# Refining a Minibinder Against a Bacterial Virulence Protein

Target, a bacterial virulence protein: MERNIIRIDEFGNVILPNDITNVWMNEAELLDLFGVTAPTIRAGIRALCKSDVLREYEIKRTIRLSDKCGMEFYNLEAIIALAFHIGTFGAMQMRNAVLKRLYLRKEKQAIFFSLGSADAGKTKYLS

Starting binder: DEEIDRAFRKMRDEDNEEEFIVLIILRLAERLLDRLRKGKRPRHKEIARNMARFLVAVRSDDDFSPEIREEIERILEEAERAGFFPN

Computed backbone of the complex, before any changes:
Amino acid sequence: MERNIIRIDEFGNVILPNDITNVWMNEAELLDLFGVTAPTIRAGIRALCKSDVLREYEIKRTIRLSDKCGMEFYNLEAIIALAFHIGTFGAMQMRNAVLKRLYLRKEKQAIFFSLGSADAGKTKYLS
Amino acid sequence: DEEIDRAFRKMRDEDNEEEFIVLIILRLAERLLDRLRKGKRPRHKEIARNMARFLVAVRSDDDFSPEIREEIERILEEAERAGFFPN
């Protein structure tokens, strides 16, 4: 199956692929990303589906292997929902990576990072 | 709701990946707010609050389409009325 995953680099930073519309991740990859256990991922998905925030048919697909049981993959919607549902440092890093992706695409983000450093940590209010 | 679903279908044709991310968050936030109007759990309140904070952080970005920006403001207004806005 051709797919992209969200990774953590050698410095602990969450890395989003350029083509985020083709993100599919299995449970083991989610454990690595969020720094949690398999029960935590399963409980999060179950809770989000039970509350109708996620709908299983929209977020999950199963790929059958000819000599094995199927493997389940979760899309970006599930991964983002988990990032907001799970209260770990890894989930916060995932949320920050998503926000950074949005800002770094824009000129505002480039200006923000540059000027913030030069001003010795001075914080500008957005208006 | 119907506006967000229409935007998802249109997204596949326009290849705007950052708007795709925001549309995901808008859909999740809307569903979560609908759940909370049904008198539900403190954990859903915390998640809604975090999603609202995220939407506040991106609301000033004028590079999103007018439709996306309107949906951000609508969801934030709804969250504020429901008392889930972080203050």

All structures and binding outcomes here were predicted by computation, and none was measured.

## 1. R31→Q + D61→L

Binder R31 formed salt bridges with target E58 and E77 and a hydrogen bond to the V53 backbone, while binder D61 rested against target K106. The variant was expected to reduce affinity and was set aside. Q31 merely touched target V53, and L61 lay against target L102, Y103 and K106. The lost salt bridges may have mattered, but their effect could not be separated from that of L61.

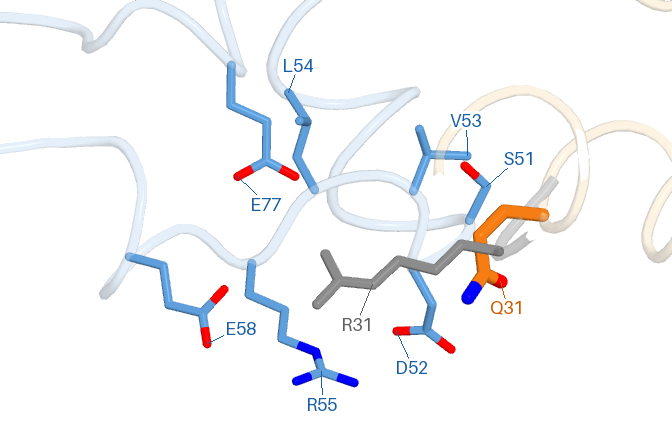
R31→Q near target V53, E58 and E77, with the old side chain gray, the new one orange and target residues blue. Each close-up shows one of several predicted models, with close polar atoms joined by dashes; the text follows the consensus of the predictions, so the two can differ.

## 2. L28→I + R35→A

L28, in the binder's first helix, packed against target V53, E77 and A81, and binder R35 touched target S51. Affinity was expected to stay about the same, so the starting binder remained the working design. I28 traded target V53 for I80, and A35 only grazed the surface. One aliphatic side chain apparently served as well as the other at position 28.

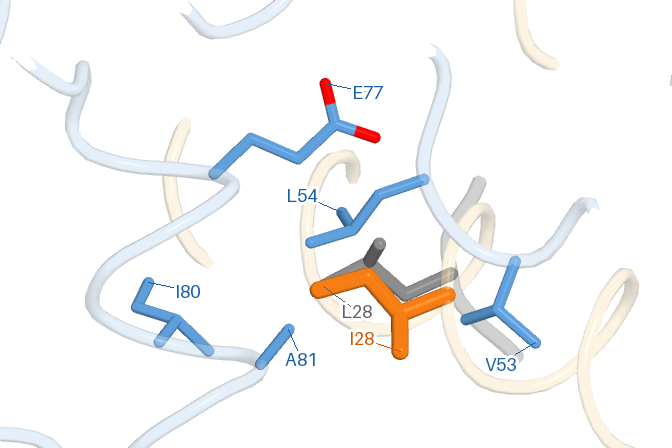
L28→I among target V53, E77, I80 and A81.

## 3. E17→W + R41→G + R43→W + A57→W

Binder E17 paired with target R101, loop residue R41 lay near target K50, R43 hydrogen-bonded to the target H85 backbone, and A57 met target L99 and Y103. Together the swaps were expected to reduce affinity greatly and were dropped. All three tryptophans found contacts, but binder residues 17 and 18 both lost their salt bridges to target R101. Added bulk seemed a poor substitute for the polar interactions.

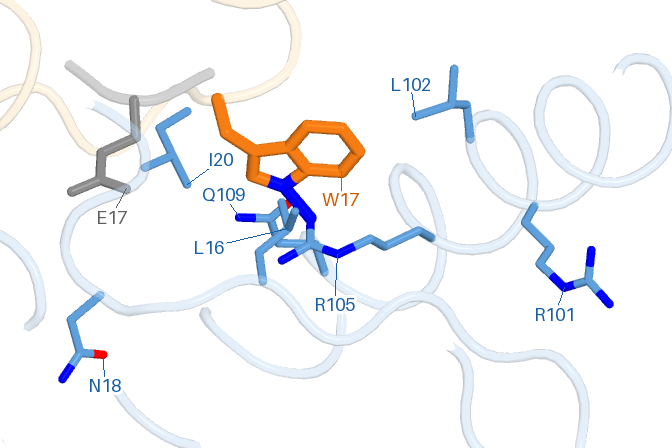
E17→W near target I20 and R101.

## 4. E17→Y + E18→L + I25→V + R31→P

Binder E17 and E18 both paired with target R101, I25 touched target F84, and R31 bridged target E58 and E77. A large reduction in affinity was expected, and the working design stood. The binder shifted, with all those salt bridges gone, although V25 still reached target F84. Proline lacks a backbone amide hydrogen and may also have disturbed the first helix.

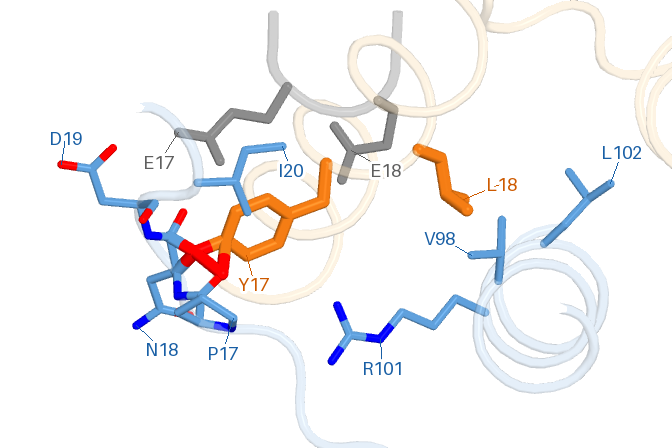
E17→Y + E18→L near target I20, R101 and L102.

## 5. V22→I + L32→F

Binder V22 grazed target L102, and L32 packed against target V53. Expected affinity hardly changed, and neither swap was kept. F32 additionally reached target L48, while I22 had no lasting contact. There appeared to be room for a ring at position 32, but no evident benefit.

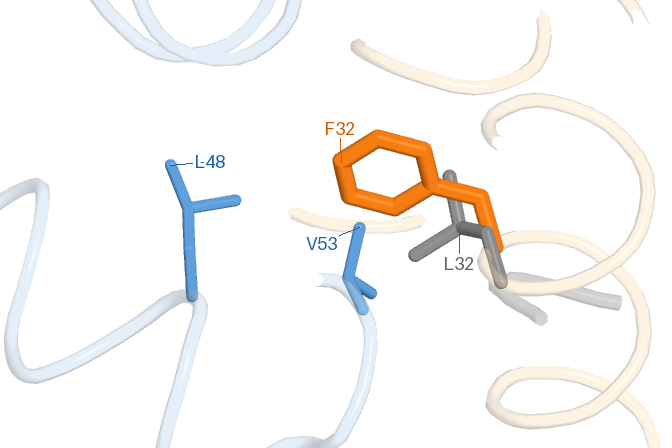
L32→F beside target L48 and V53.

## 6. E17→N + E18→R + R27→F + R35→A

Binder E17 and E18 paired with target R101, E18 also with R105, and binder R27 with target E77; R35 touched target S51. This combination was expected to reduce affinity sharply and was discarded. N17 and R18 found backbone hydrogen bonds, and F27 leaned on target E77, but none kept a salt bridge. Placing an arginine beside target R105 plausibly added to the cost.

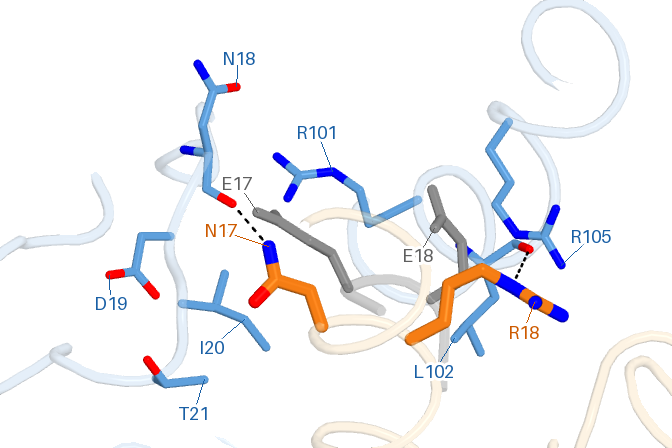
E17→N + E18→R near target N18, R101 and R105, with the old binder overlaid on the new pose.

## 7. E18→V + I47→L

Binder E18 formed salt bridges with target R101 and R105, and I47, in the second helix, packed against target F84 and H85. The pair was expected to enhance affinity and became the working design. V18 made no consistent contact, while L47 kept the same partners and nearby binder H44 gained target A47. Leucine, which branches farther from the backbone, may have fitted this patch better, though it was not tested alone.

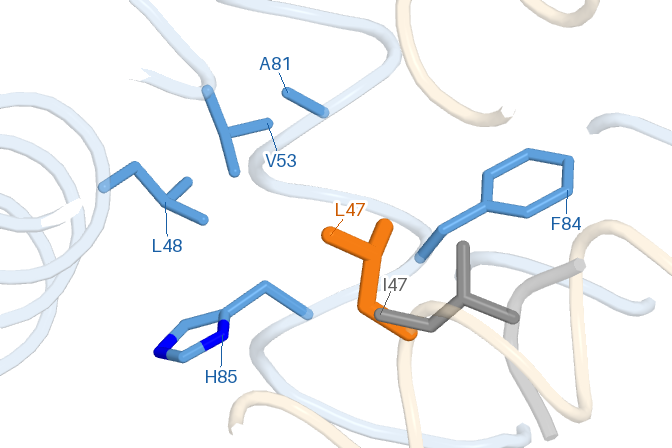
I47→L beside target A81, F84 and H85.

## 8. D15→G + E17→L + H44→L + F54→T

Binder D15 had no regular partner, E17 paired with target R101, H44 touched target A47, L48, S51 and H85, and F54 packed against target F84 and V98. Affinity was expected to fall steeply, so the variant was rejected. The binder moved, L17 lost the salt bridge, and L44 retained only target S51. T54 touched target F84 and L99, but a small polar side chain probably covered this hydrophobic surface poorly.

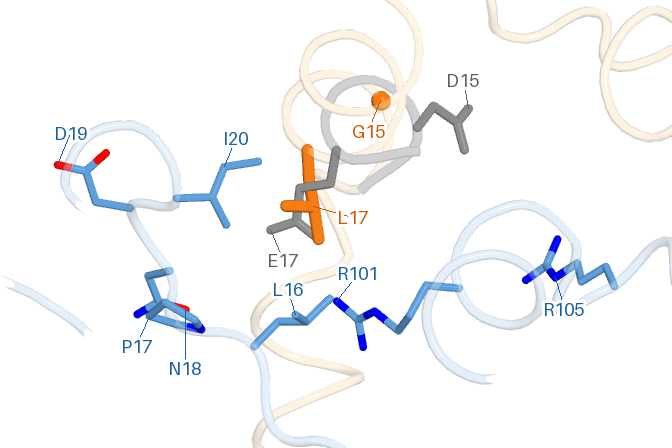
E17→L + D15→G near target I20, R101 and R105.

## 9. V18→E + N50→R

Binder V18 lacked a steady partner, and N50 touched target F84 and hydrogen-bonded to its backbone. With little change in affinity expected, the working design was retained. E18 regained target R101, suggesting that this salt bridge was worth little. R50 added a hydrogen bond to the target H85 backbone but approached target R95, whose positive charge may have offset the gain.

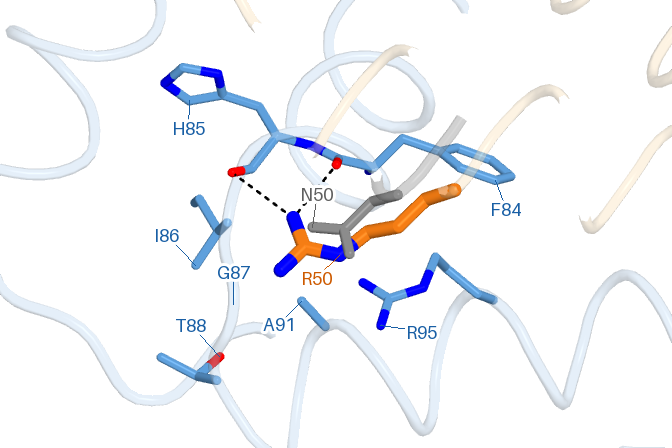
N50→R near target F84, H85 and R95.

## 10. L47→M + N50→R + D61→N + D63→R

Binder L47 touched target F84 and H85, and N50 bonded to the target F84 backbone. In the binder's loop, D61 grazed target K106 and D63 paired with target R105. The four swaps were expected to enhance affinity, and all entered the working design.

M47 extended to target L48 and A81, and R50 bonded to the backbones of target F84 and H85. N61 and R63 both hydrogen-bonded to the target L102 backbone, R63 also to that of L104. Binder A7, K10 and M11 gained contacts with target I111 or E107. Broader packing and backbone bonding probably outweighed the like charges nearby, but no single swap could be credited.

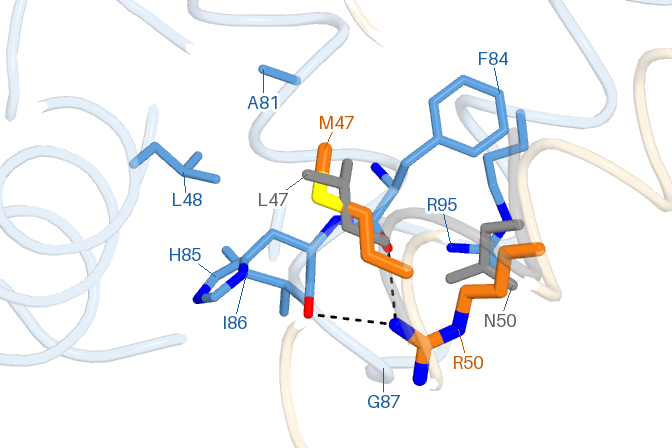
L47→M + N50→R among target L48, A81, F84, H85 and R95.

## 11. M11→A + V18→E

Binder M11 touched target E107, and V18 now touched target L102. The variant was expected to leave affinity essentially unchanged and was not adopted. E18 paired with target R105, while binder positions 7, 10 and 11 lost their contacts. Either the effects canceled or these peripheral contacts contributed little.

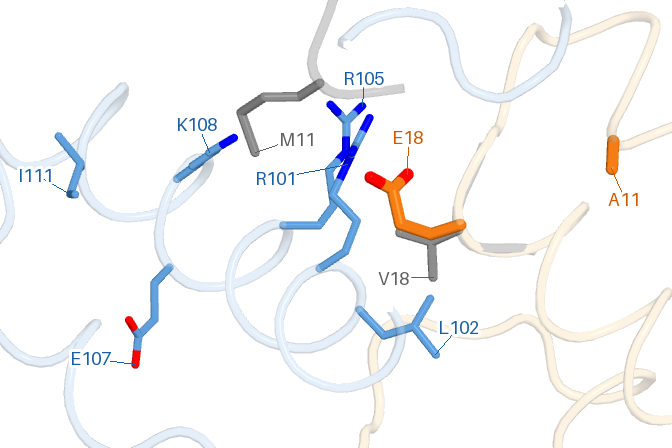
V18→E + M11→A near target L102, R105 and E107.

## 12. R27→Q + R50→M + V58→F + N61→D

Binder R27 paired with target E77, R50 and N61 bonded to the target backbone, and V58 skimmed target L99, L102 and Y103. These swaps were expected to reduce affinity and were not carried forward. The binder shifted, and Q27 lost the salt bridge. M50 and F58 touched target F84 and L102, respectively, while D61 had no stable contact. Losing the backbone hydrogen bonds from positions 50 and 61 was a plausible cause.

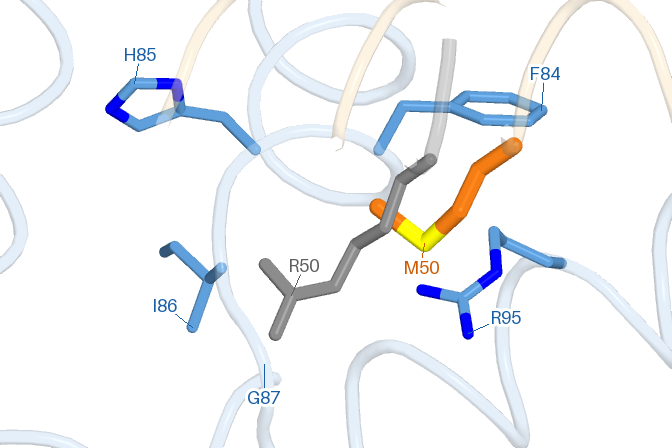
R50→M near target F84, H85 and R95.

## 13. E17→Q + R27→K

Binder E17 bonded to the target I20 backbone and paired with target R101, while R27 paired with target E77. Comparable affinity was expected, leaving the working design in place. Q17 kept the backbone bond, and K27 reached both target E58 and E77. Binder E14 took over the salt bridge to target R101, perhaps compensating for the charge removed at position 17.

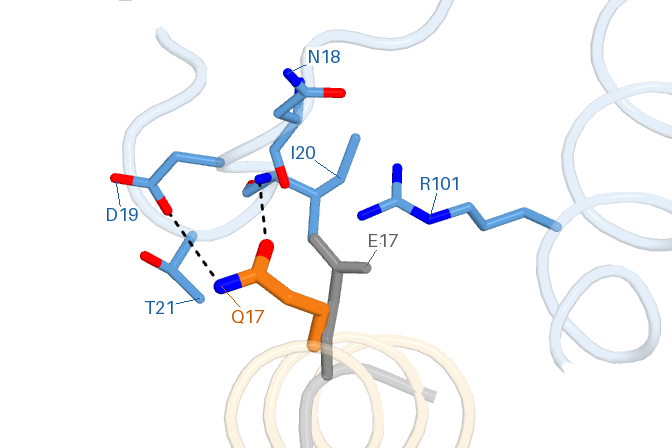
E17→Q near target D19, I20 and R101.

## 14. K10→Q + M11→I + E14→M + R27→G

Binder K10, M11 and E14 all touched target E107, with E14 also bonding to the backbone there, and R27 paired with target E77. No appreciable change in affinity was expected, and the swaps were left out. The four new residues made almost no contact, suggesting that neither the start of the first helix nor the salt bridge from position 27 was essential.

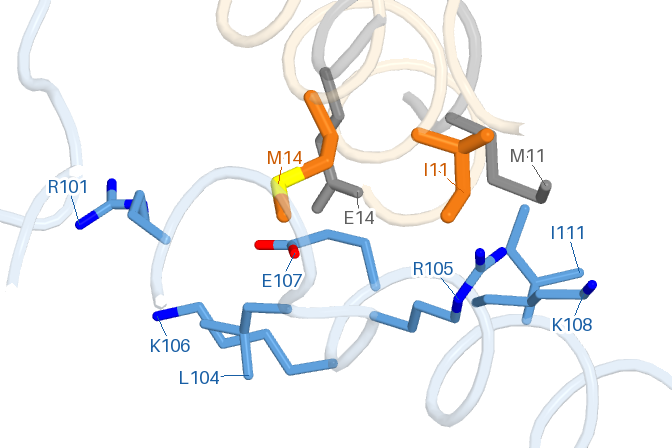
E14→M + M11→I near target L104, K106 and E107.

## 15. F8→Y + R31→Q + R41→Q + F64→L

Binder F8 touched target I111, R31 bridged target E58 and E77, R41 had no steady partner, and F64 grazed target L102. Affinity was expected to hold level, and the working design stayed. Q31 lost both salt bridges, while binder R35 gained one with target D52. That compensation, or a larger role for D61→L in variant 1, could explain why R31→Q fared differently here.

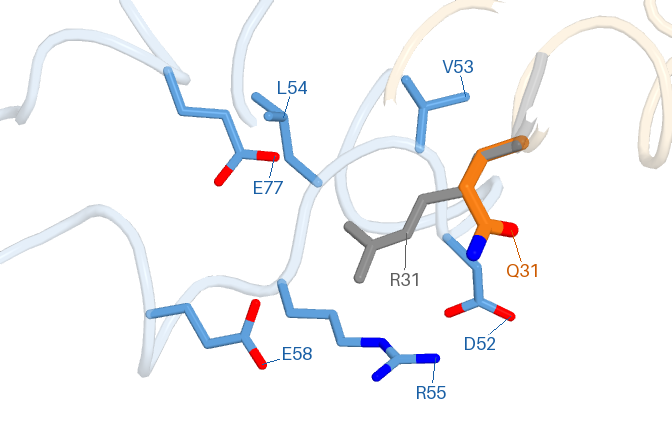
R31→Q near target D52, V53, E58 and E77.

## 16. E17→N + R27→K + R50→E + N61→A

Binder E17 and R27 paired with target R101 and E77, respectively, and R50 and N61 bonded to the target backbone. The expected result was reduced affinity, so the variant was passed over. K27 kept its salt bridge, but N17 did not. E50 paired with target R95 yet left the F84 and H85 backbone, and A61 merely touched target Y103. As in variant 12, backbone bonds seemed more valuable than their replacements.

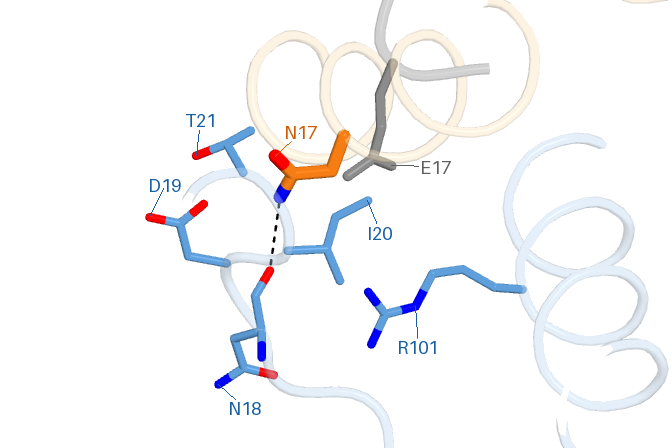
E17→N near target N18, I20 and R101.

## What the predictions favor

The best design overall was variant 10: DEEIDRAFRKMRDEDNEVEFIVLIILRLAERLLDRLRKGKRPRHKEMARRMARFLVAVRSNDRFSPEIREEIERILEEAERAGFFPN

Relative to the start, it carried E18→V + I47→M + N50→R + D61→N + D63→R, which together were expected to enhance affinity greatly.

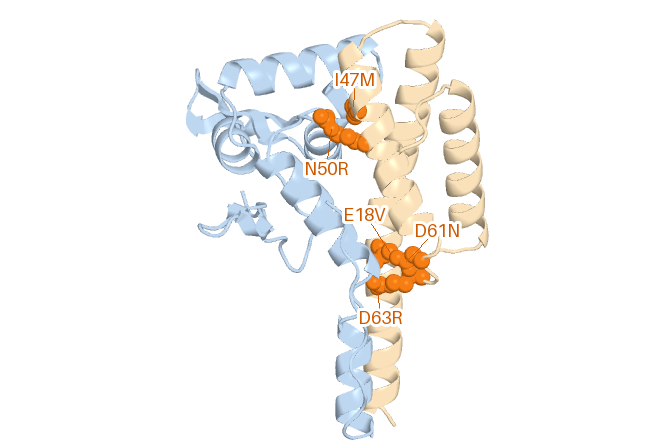
The final complex, with the target pale blue, the binder pale orange and side chains that differ from the start as orange spheres.

The predictions favored a hydrophobic center. Binder I24 and L28 covered target I80 and its neighbors, while I25, M47, M51 and F54 surrounded target F84. The best design had a long, flexible side chain at position 47 and an aromatic one at 54.

Around that center, the predictions favored hydrogen-bond donors at binder positions 50, 61 and 63 that could reach the target backbone at F84, H85, L102 and L104, even beside like charges. Glutamate or glutamine suited position 17, whereas individual salt bridges from positions 18, 27 and 31 appeared dispensable in some settings.

Changes to avoid, all seen only in combinations, included hydrophobic residues or asparagine at binder position 17, proline within the first helix, a small polar residue at 54, and removal of the backbone bonds from 50 and 61.